Substitutions in an antibody Fv against a Pseudomonas DUF3077 domain-containing protein

Target, the DUF3077 domain-containing protein: MRKIVPDPPSPLDPSYMLQDTLVQTSEYVICALSVARQSVRLTPTSHNSIVMRAVIHEMEVAHALLESALMQLHRQADSPTEPQTLH

Starting Fv, numbered sequentially along each chain: VH: EVQLVQSGAEVKKPGESLKISCKGSGYSFTSYWIGWVRQMPGKGLEWMGIIDPSDSDTRYSPSFQGQVTISADKSISTAYLQWSSLKASDTAMYYCARNLGKYYQMLVFGYWGQGTLVTVSS VL: QSVLTQPPSVSGAPGQRVTISCTGSSSNVGGYHTIHWYQQLPGTAPKLLIYGNDFRQSGVPDRFSGSKSGTSASLAITGLQSEDEADYYCQSRDYSEDSMVFGGGTKLTVL

Predicted structure:
């Protein structure tokens, strides 16, 4: 038989809670990026701004990884073969 | 099965108003963002904006901010794209599309309407 | 579309492999952009093919595949068929302007 059609998500589904956590985390990263970029714009040639650009780079990577994780969770919920091996 | 059905083609004159529609079915309408994409004749795809039908949270592309109004009526599972005063340069195909997942943080259009051709000529 | 650059056209013979490139800006996190691919057959709406760089949408044949390396993504089509003749668009998101960005599109011609 089959489980081709995925069940609708529920508030208690661990996958739904994980997605909400990743979304919340992404929002904090976006806010932190906004602040860091503003710091660089205010003093673009300062010693602090050089260091801050490195921080911005790492946070941009973290942001992209969070989005990738959300897409992976969507793919797994949508899979007709339902492979449960993640990581 | 997810379907987005758009209103029929429109022929208008400059200065007229217009509201075109996109009706979603086969899914929980309020759970997914609906976006609008313009395709001018012979041109590529341009994102216009997107709406969360659950609370009408609406985000516009900078190129379209103030040029159109995006709205939704969740009681009839319908999203709208609206002009108060059409220009000849608004002649294009307009698509509605539903986000693949529920979250704005994952923005990719998984399901598309058939398109509404809008022709604006004197 | 200054963020995402695609070749205007590509061509191939039936049964061959073609690739369509999509290049992000080298001045940002281009290598971390998540790239999606859409097919638009003549006279039809776009259709999602690939999302998250390399995940095929349900119902898309496995001869379509996506990959990403550095600041560039590629859509590969193997076993080329006449019905693959279409326009192909890559897409990502510009977080600084909170907008969805499409590449300029690539017209695939099957010879």
């Amino acid at each position: 038989m089959r489980k081709i059609v995925p069940d609708p998500p529920s508030p208690l589904d661990p996958s739904y809670m994980l997605q909400d956590t990743l979304v919340q985390t992404s929002e904090y990263v976006i806010c932190a990026l906004s602040v860091a970029r503003q710091s660089v714009r205010l003093t673009p040639t300062s010693h602090n701004s050089i260091v801050m650009r490195a921080v911005i780079h790492e946070m941009e990577v973290a942001h992209a990884l969070l989005e990738s994780a959300l897409m992976q969770l969507h793919r797994q919920a949508d899979s007709p073969t339902e492979p449960q091996t993640l990581h | 099965e997810v379907q987005l059905v758009q209103s029929g083609a429109e022929v208008k004159k400059p200065g007229e108003s217009l509201k075109i529609s996109c009706k979603g079915s086969g899914y929980s309408f309020t759970s997914y963002w609906i976006g609008w994409v313009r395709q001018m004749p012979g041109k590529g795809l341009e994102w216009m904006g997107i709406i969360d039908p659950s609370d009408s949270d609406t985000r516009y592309s900078p190129s379209f901010q103030g040029q159109v109004t995006i709205s939704a009526d969740k009681s009839i599972s319908t999203a709208y794209l609206q002009w108060s005063s059409l220009k000849a340069s608004d002649t294009a195909m307009y698509y509605c599309a539903r986000n693949l997942g529920k979250y704005y943080q994952m923005l990719v259009f998984g399901y598309w309407g058939q398109g509404t051709l809008v022709t604006v000529s004197s | 579309q200054s963020v995402l650059t695609q070749p205007p056209s590509v061509s191939g013979a039936p049964g061959q492999r073609v690739t369509i490139s999509c290049t992000g800006s080298s001045s940002n996190v281009g290598g971390y952009h998540t790239i999606h691919w859409y097919q638009q057959l003549p006279g039809t709406a776009p259709k999602l093919l690939i999302y998250g760089n390399d995940f095929r949408q349900s119902g898309v044949p496995d001869r379509f595949s996506g990959s990403k390396s550095g600041t560039s993504a590629s859509l590969a089509i193997t076993g080329l068929q006449s019905e693959d003749e279409a326009d192909y668009y890559c897409q990502s998101r510009d977080y600084s302007e909170d907008s969805m960005v499409f590449g300029g599109g690539t017209k695939l011609t099957v010879l």

Nothing here is measured; all structures and outcomes are predictions.

The first mutant is heavy-chain Asp52His + Asp57Ile, at CDR-H2 positions with no steady target contact. Predicted outcome: about the same affinity. Neither new side chain engages the target, which probably explains this, and the starting design stays.

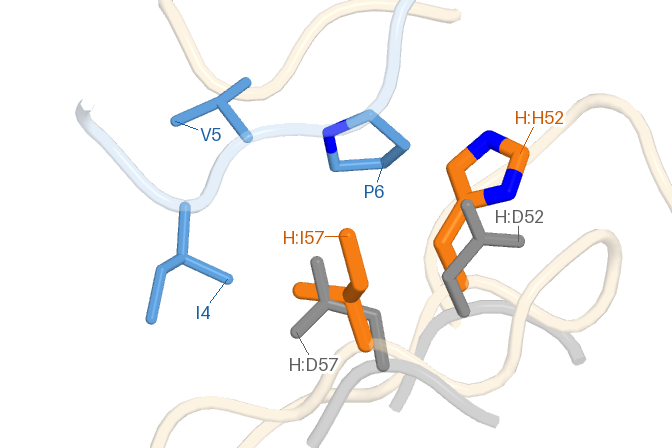
Heavy-chain Asp52His + Asp57Ile near target Ile4, Val5 and Pro6, with old side chains gray, new ones orange and target residues blue. The close-ups each come from a single predicted structure, whose polar contacts are dashed; a bond that most other predictions lack is treated as absent in the text.

Next comes heavy-chain Lys102Phe + Gln105Arg + light-chain Tyr51Gln. In CDR-H3, Lys102 has no lasting contact, while Gln105 lies against target Val23 and Leu70 and hydrogen-bonds to Glu27. Framework Tyr51 rests on target Met71, His74 and Arg75. Bearing these substitutions, the antibody is predicted to bind less strongly. No reliable complex emerges; disturbing two contact residues may be responsible.

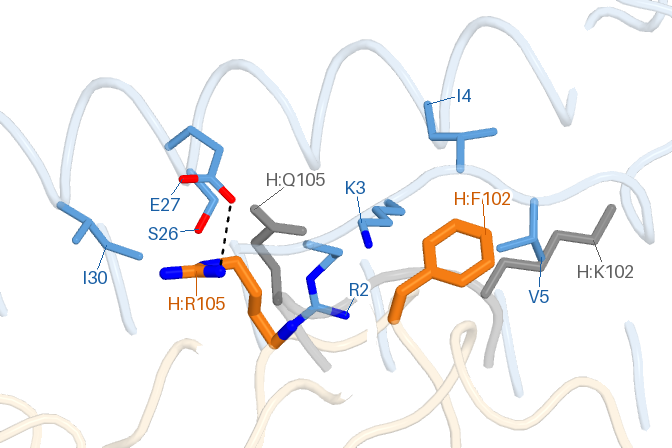
Heavy-chain Lys102Phe + Gln105Arg near target Lys3, Ser26 and Glu27.

Heavy-chain Met106Asp + light-chain Thr34Pro changes CDR-H3 and CDR-L1 residues that both touch target Met71, with Met106 also reaching target His74. Modelled binding drops, and the pose is uncertain. Aspartate probably suits this nonpolar patch poorly, and proline may distort its loop.

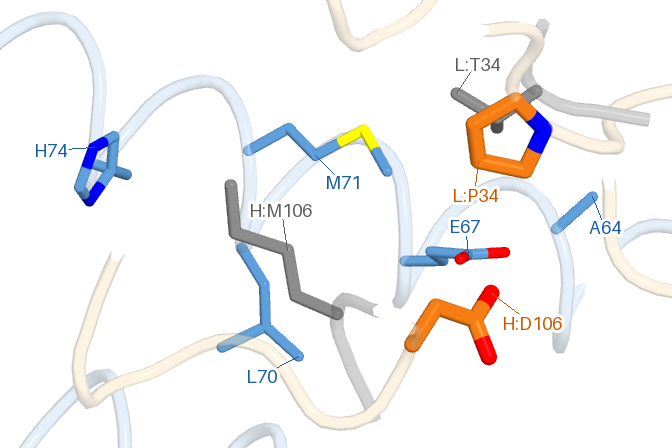
Heavy-chain Met106Asp + light-chain Thr34Pro, overlaid on the earlier pose, near target Met71 and His74.

Heavy-chain Leu100Asp + light-chain Tyr51Arg replaces two residues that touch target His74, the leucine from CDR-H3. Predicted outcome: loss of affinity. The new contacts cannot be assigned, but burying charges may be costly, and the arginine could repel target Arg75.

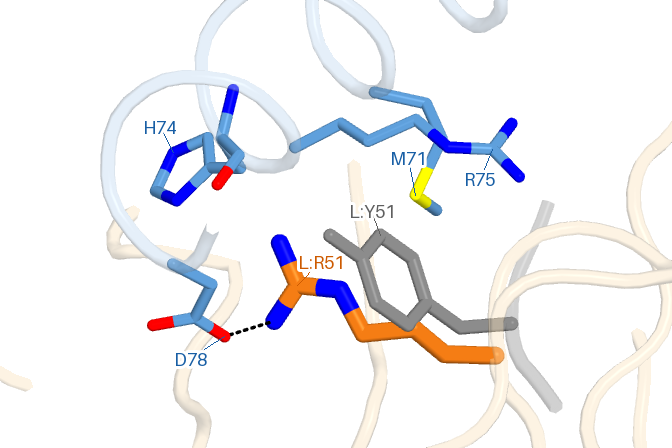
Light-chain Tyr51Arg near target Met71, His74 and Arg75.

In heavy-chain Tyr103Gly + Leu107Ile + light-chain Tyr32Phe, CDR-H3 Tyr103 starts against target Gln19 and Val23, hydrogen-bonded to Asp20. Its loop neighbour Leu107 has no steady contact, and CDR-L1 Tyr32 covers target His57, Val61 and Ala64. This mutant is expected to bind less strongly and cannot be placed confidently. Removing the Tyr103 side chain is a plausible cause, though not isolated.

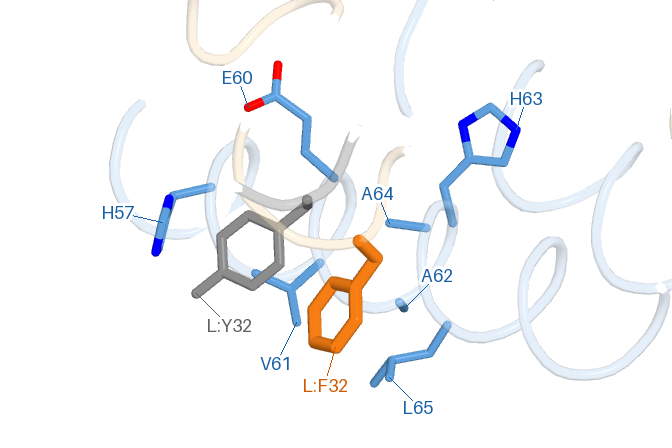
Light-chain Tyr32Phe, overlaid on the earlier pose, near target His57, Val61 and Ala64.

Heavy-chain Leu100Ser + light-chain Gly52Ile + Tyr95His follows. Leu100 meets target His74, CDR-L2 Gly52 grazes target Met71, and CDR-L3 Tyr95 lies on target His63 and Glu67, hydrogen-bonding to the latter. Computed binding falls, with no dependable pose. Serine and histidine may leave gaps, while isoleucine may crowd the interface.

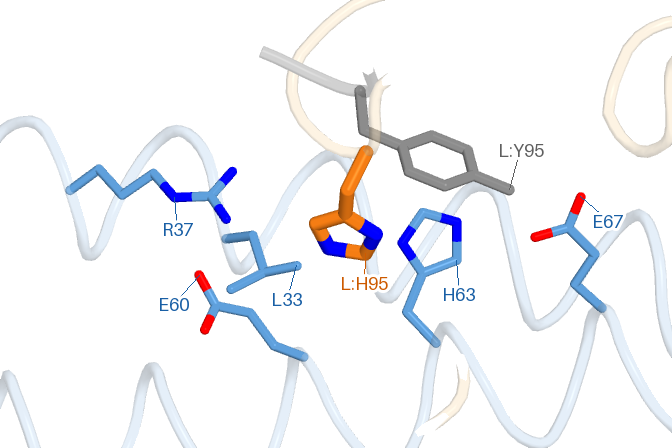
Light-chain Tyr95His, overlaid on the earlier pose, near target His63 and Glu67.

Light-chain Tyr51Leu + Phe55Asp alters two residues resting on target Arg75, the phenylalanine from CDR-L2. Predicted outcome: essentially unchanged affinity. Leu51 keeps only target Met71, while Asp55 stays against target Arg75 and adds a salt bridge, perhaps offsetting the lost packing.

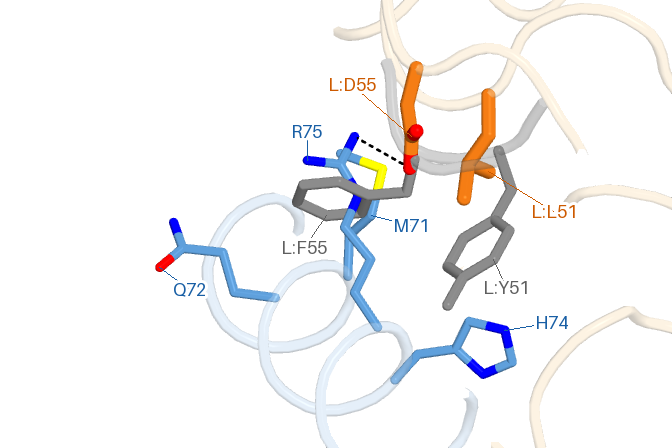
Light-chain Tyr51Leu + Phe55Asp near target Met71, His74 and Arg75.

Heavy-chain Gln105Phe + light-chain Tyr51Asp replaces the hydrogen-bond partner of target Glu27 and the ring over target Met71, His74 and Arg75. So altered, the antibody is predicted to bind more weakly, and the starting design remains the best design so far. The pose is unresolved; phenylalanine may be too bulky, or aspartate a poor replacement for the ring.

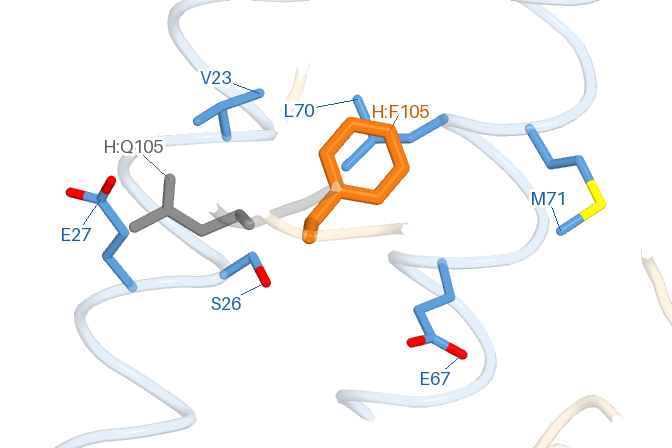
Heavy-chain Gln105Phe near target Val23, Glu27 and Leu70.

Heavy-chain Gln105Gly + light-chain Thr34Ser trims the glutamine contacting target Val23, Glu27 and Leu70 and the threonine on target Met71. Predicted binding rises, making this the best design so far. The pose shifts: Gly105 skims target Ser26, Glu67 and Leu70, Ser34 keeps target Met71, and light-chain Tyr95 gains target Glu60. The glutamine's hydrogen bond appears dispensable, and smaller side chains may let the antibody settle better.

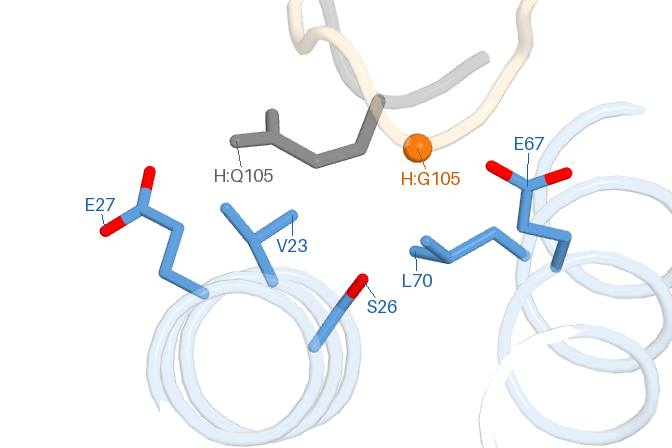
Heavy-chain Gln105Gly near target Ser26, Glu27, Glu67 and Leu70.

On that background comes light-chain Phe55Leu + Ser99Thr. Phe55 now touches target Met71, Gln72 and Arg75, while CDR-L3 Ser99 has no stable contact. Predicted outcome: gain of affinity, and both substitutions carry forward. Leu55 keeps the same partners and Thr99 gains none. As the antibody moves, heavy-chain Tyr103 reaches target Leu70 and light-chain Arg93 loses packing against target Glu67. Contacts at the substituted positions do not explain the gain.

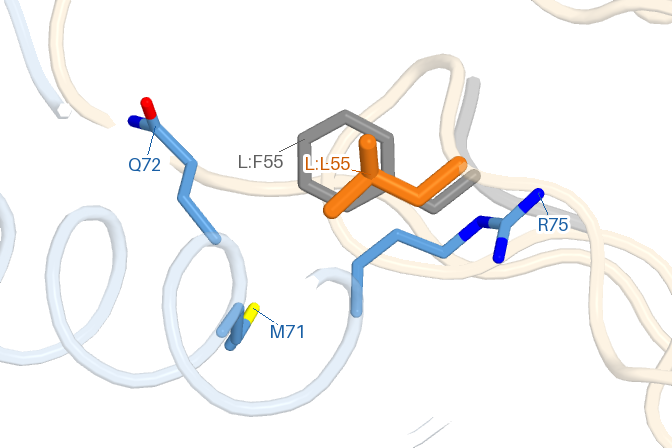
Light-chain Phe55Leu near target Met71, Gln72 and Arg75.

Light-chain Arg56Tyr + Ser58Arg lies in CDR-L2, where Arg56 has a backbone hydrogen bond with target Arg75 and Ser58 brushes target Asp78. The mutant is expected to bind with similar strength and is not kept. Tyr56 only grazes target Arg75, while Arg58 forms a salt bridge with target Asp78, possibly an even trade.

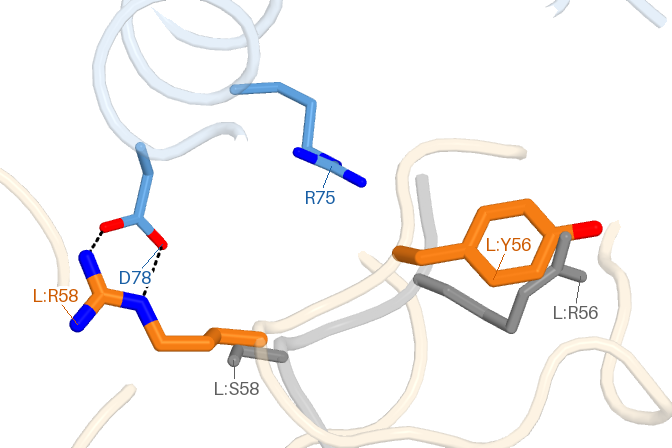
Light-chain Arg56Tyr + Ser58Arg near target Arg75 and Asp78.

Next is heavy-chain Tyr104Phe + light-chain Arg93His + Tyr95Lys. CDR-H3 Tyr104 skims target Lys3 and Ile4, and CDR-L3 Arg93 forms a salt bridge with target Glu67. Tyr95 rests on target His63, Ala64 and Glu67, with a hydrogen bond to Glu67 and a backbone one to Arg37. Modelled binding drops. Phe104 loses contact, and His93 merely brushes target His63 and Glu67. Lys95 keeps the backbone bond, touches target Glu60 and His63 and takes over the salt bridge, while light-chain Tyr32 loses target Ala64. Lysine apparently cannot stand in for the arginine and tyrosine together.

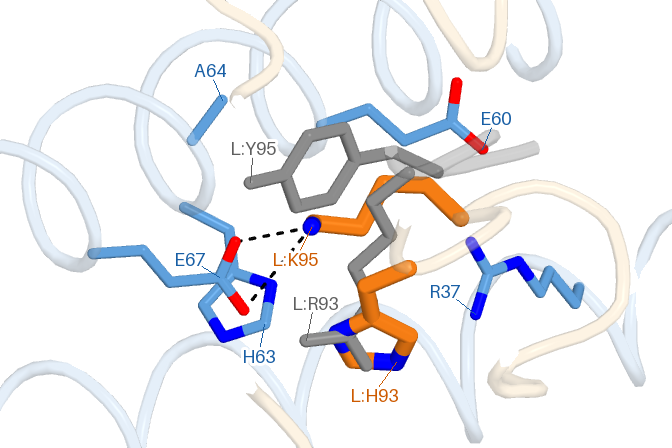
Light-chain Arg93His + Tyr95Lys near target Arg37, His63 and Glu67.

Heavy-chain Asp52Asn + light-chain Leu55Phe changes an aspartate now grazing target Lys3 and the leucine on target Met71, Gln72 and Arg75. Predicted outcome: loss of affinity. In a shifted pose, Asn52 has no steady contact and Phe55 keeps leucine's partners. A weak attraction to target Lys3 may be lost, but the contacts offer no firm explanation.

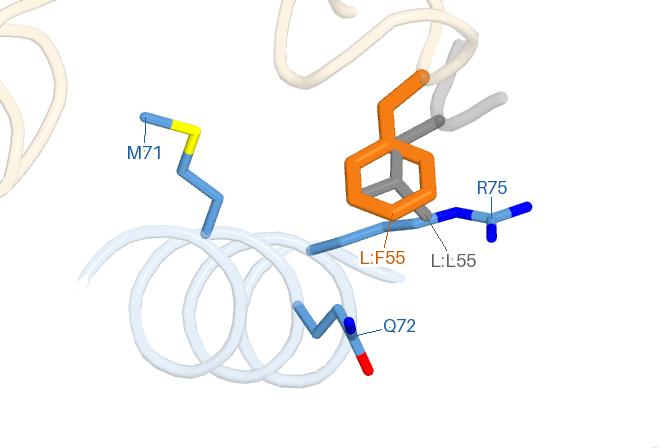
Light-chain Leu55Phe near target Met71, Gln72 and Arg75.

In heavy-chain Ser31Asp + Gly105Leu + light-chain Leu55Phe, CDR-H1 Ser31 starts without steady contact, Gly105 just reaches target Glu67, and Leu55 sits as before. With these substitutions, the antibody is predicted to bind more strongly and becomes the best design so far. Leu105 nestles among target Leu22, Val23, Ser26, Leu66, Glu67 and Leu70. The pose adjusts: heavy-chain Tyr103 hydrogen-bonds to target Asp20, heavy-chain Leu107 gains a backbone hydrogen bond with target Glu67, and light-chain Tyr95 loses its packing there. Asp31 and Phe55 add no partners, so filling this largely hydrophobic pocket is a plausible reason, though no mutant isolates it.

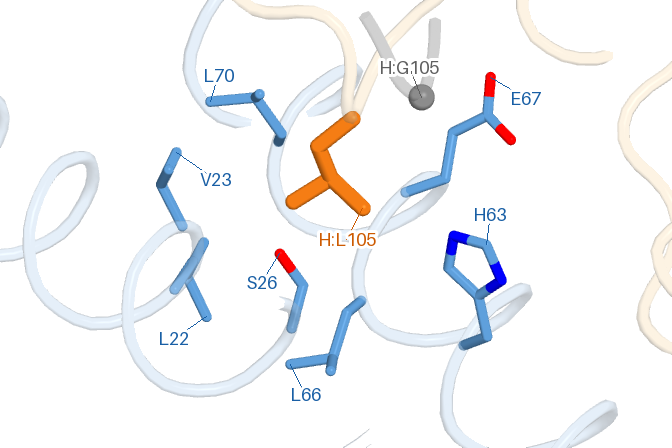
Heavy-chain Gly105Leu near target Leu22, Val23, Leu66 and Leu70.

Heavy-chain Leu100Phe + Gly101Ala enlarges the leucine resting on target His74 and the glycine brushing it. Computed binding drops sharply. Phe100 only grazes target Asp78, and Ala101 has no lasting contact. Heavy-chain Leu105 loses target Leu22 and light-chain Tyr51 loses target His74, although light-chain Asp54 gains a salt bridge with target Arg75. Added bulk or lost glycine flexibility probably unseats CDR-H3.

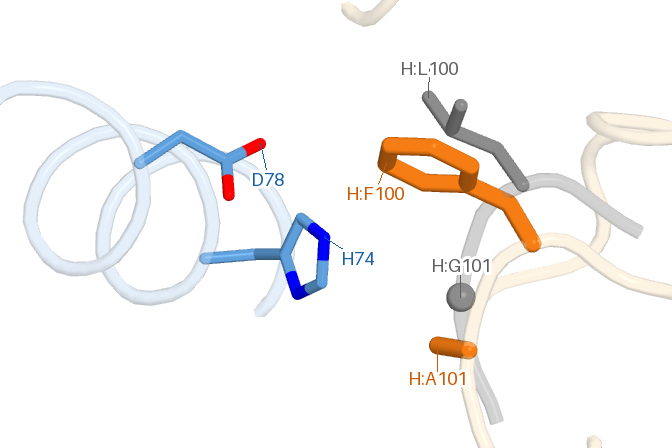
Heavy-chain Leu100Phe + Gly101Ala near target His74 and Asp78.

The best design overall carries heavy-chain Ser31Asp + Gln105Leu + light-chain Thr34Ser + Ser99Thr. Its predicted binding is far better than the starting design's, with moderate confidence in the interface.

Final Fv: VH: EVQLVQSGAEVKKPGESLKISCKGSGYSFTDYWIGWVRQMPGKGLEWMGIIDPSDSDTRYSPSFQGQVTISADKSISTAYLQWSSLKASDTAMYYCARNLGKYYLMLVFGYWGQGTLVTVSS VL: QSVLTQPPSVSGAPGQRVTISCTGSSSNVGGYHSIHWYQQLPGTAPKLLIYGNDFRQSGVPDRFSGSKSGTSASLAITGLQSEDEADYYCQSRDYSEDTMVFGGGTKLTVL

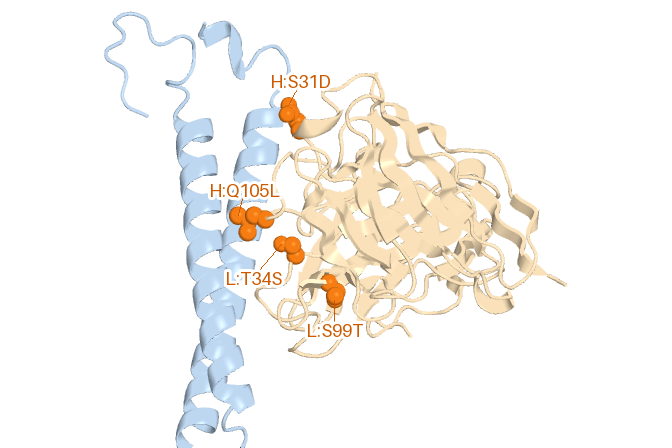
The final complex, with the target pale blue, the antibody pale orange and side chains differing from the start as orange spheres.

The predictions favor hydrophobic packing on the target's helices, led by CDR-H3: heavy-chain Leu105 between target Val23 and Leu70, heavy-chain Tyr103 bonded to target Asp20, and heavy-chain Leu100 and Met106 on target His74. They also favor retaining light-chain Tyr32 over target Val61, and light-chain Arg93 and Tyr95 as polar partners of target Glu67. Around target Met71 and Arg75, the light chain accommodates serine or threonine at 34, tyrosine or possibly leucine at 51, and phenylalanine or leucine at 55, with aspartate there tolerated alongside Leu51. Although every mutant combines substitutions, the predictions argue against charge at heavy-chain 100 and 106 or light-chain 51, stripping the tyrosines at heavy-chain 103 or light-chain 95, and enlarging heavy-chain 100 and 101 together.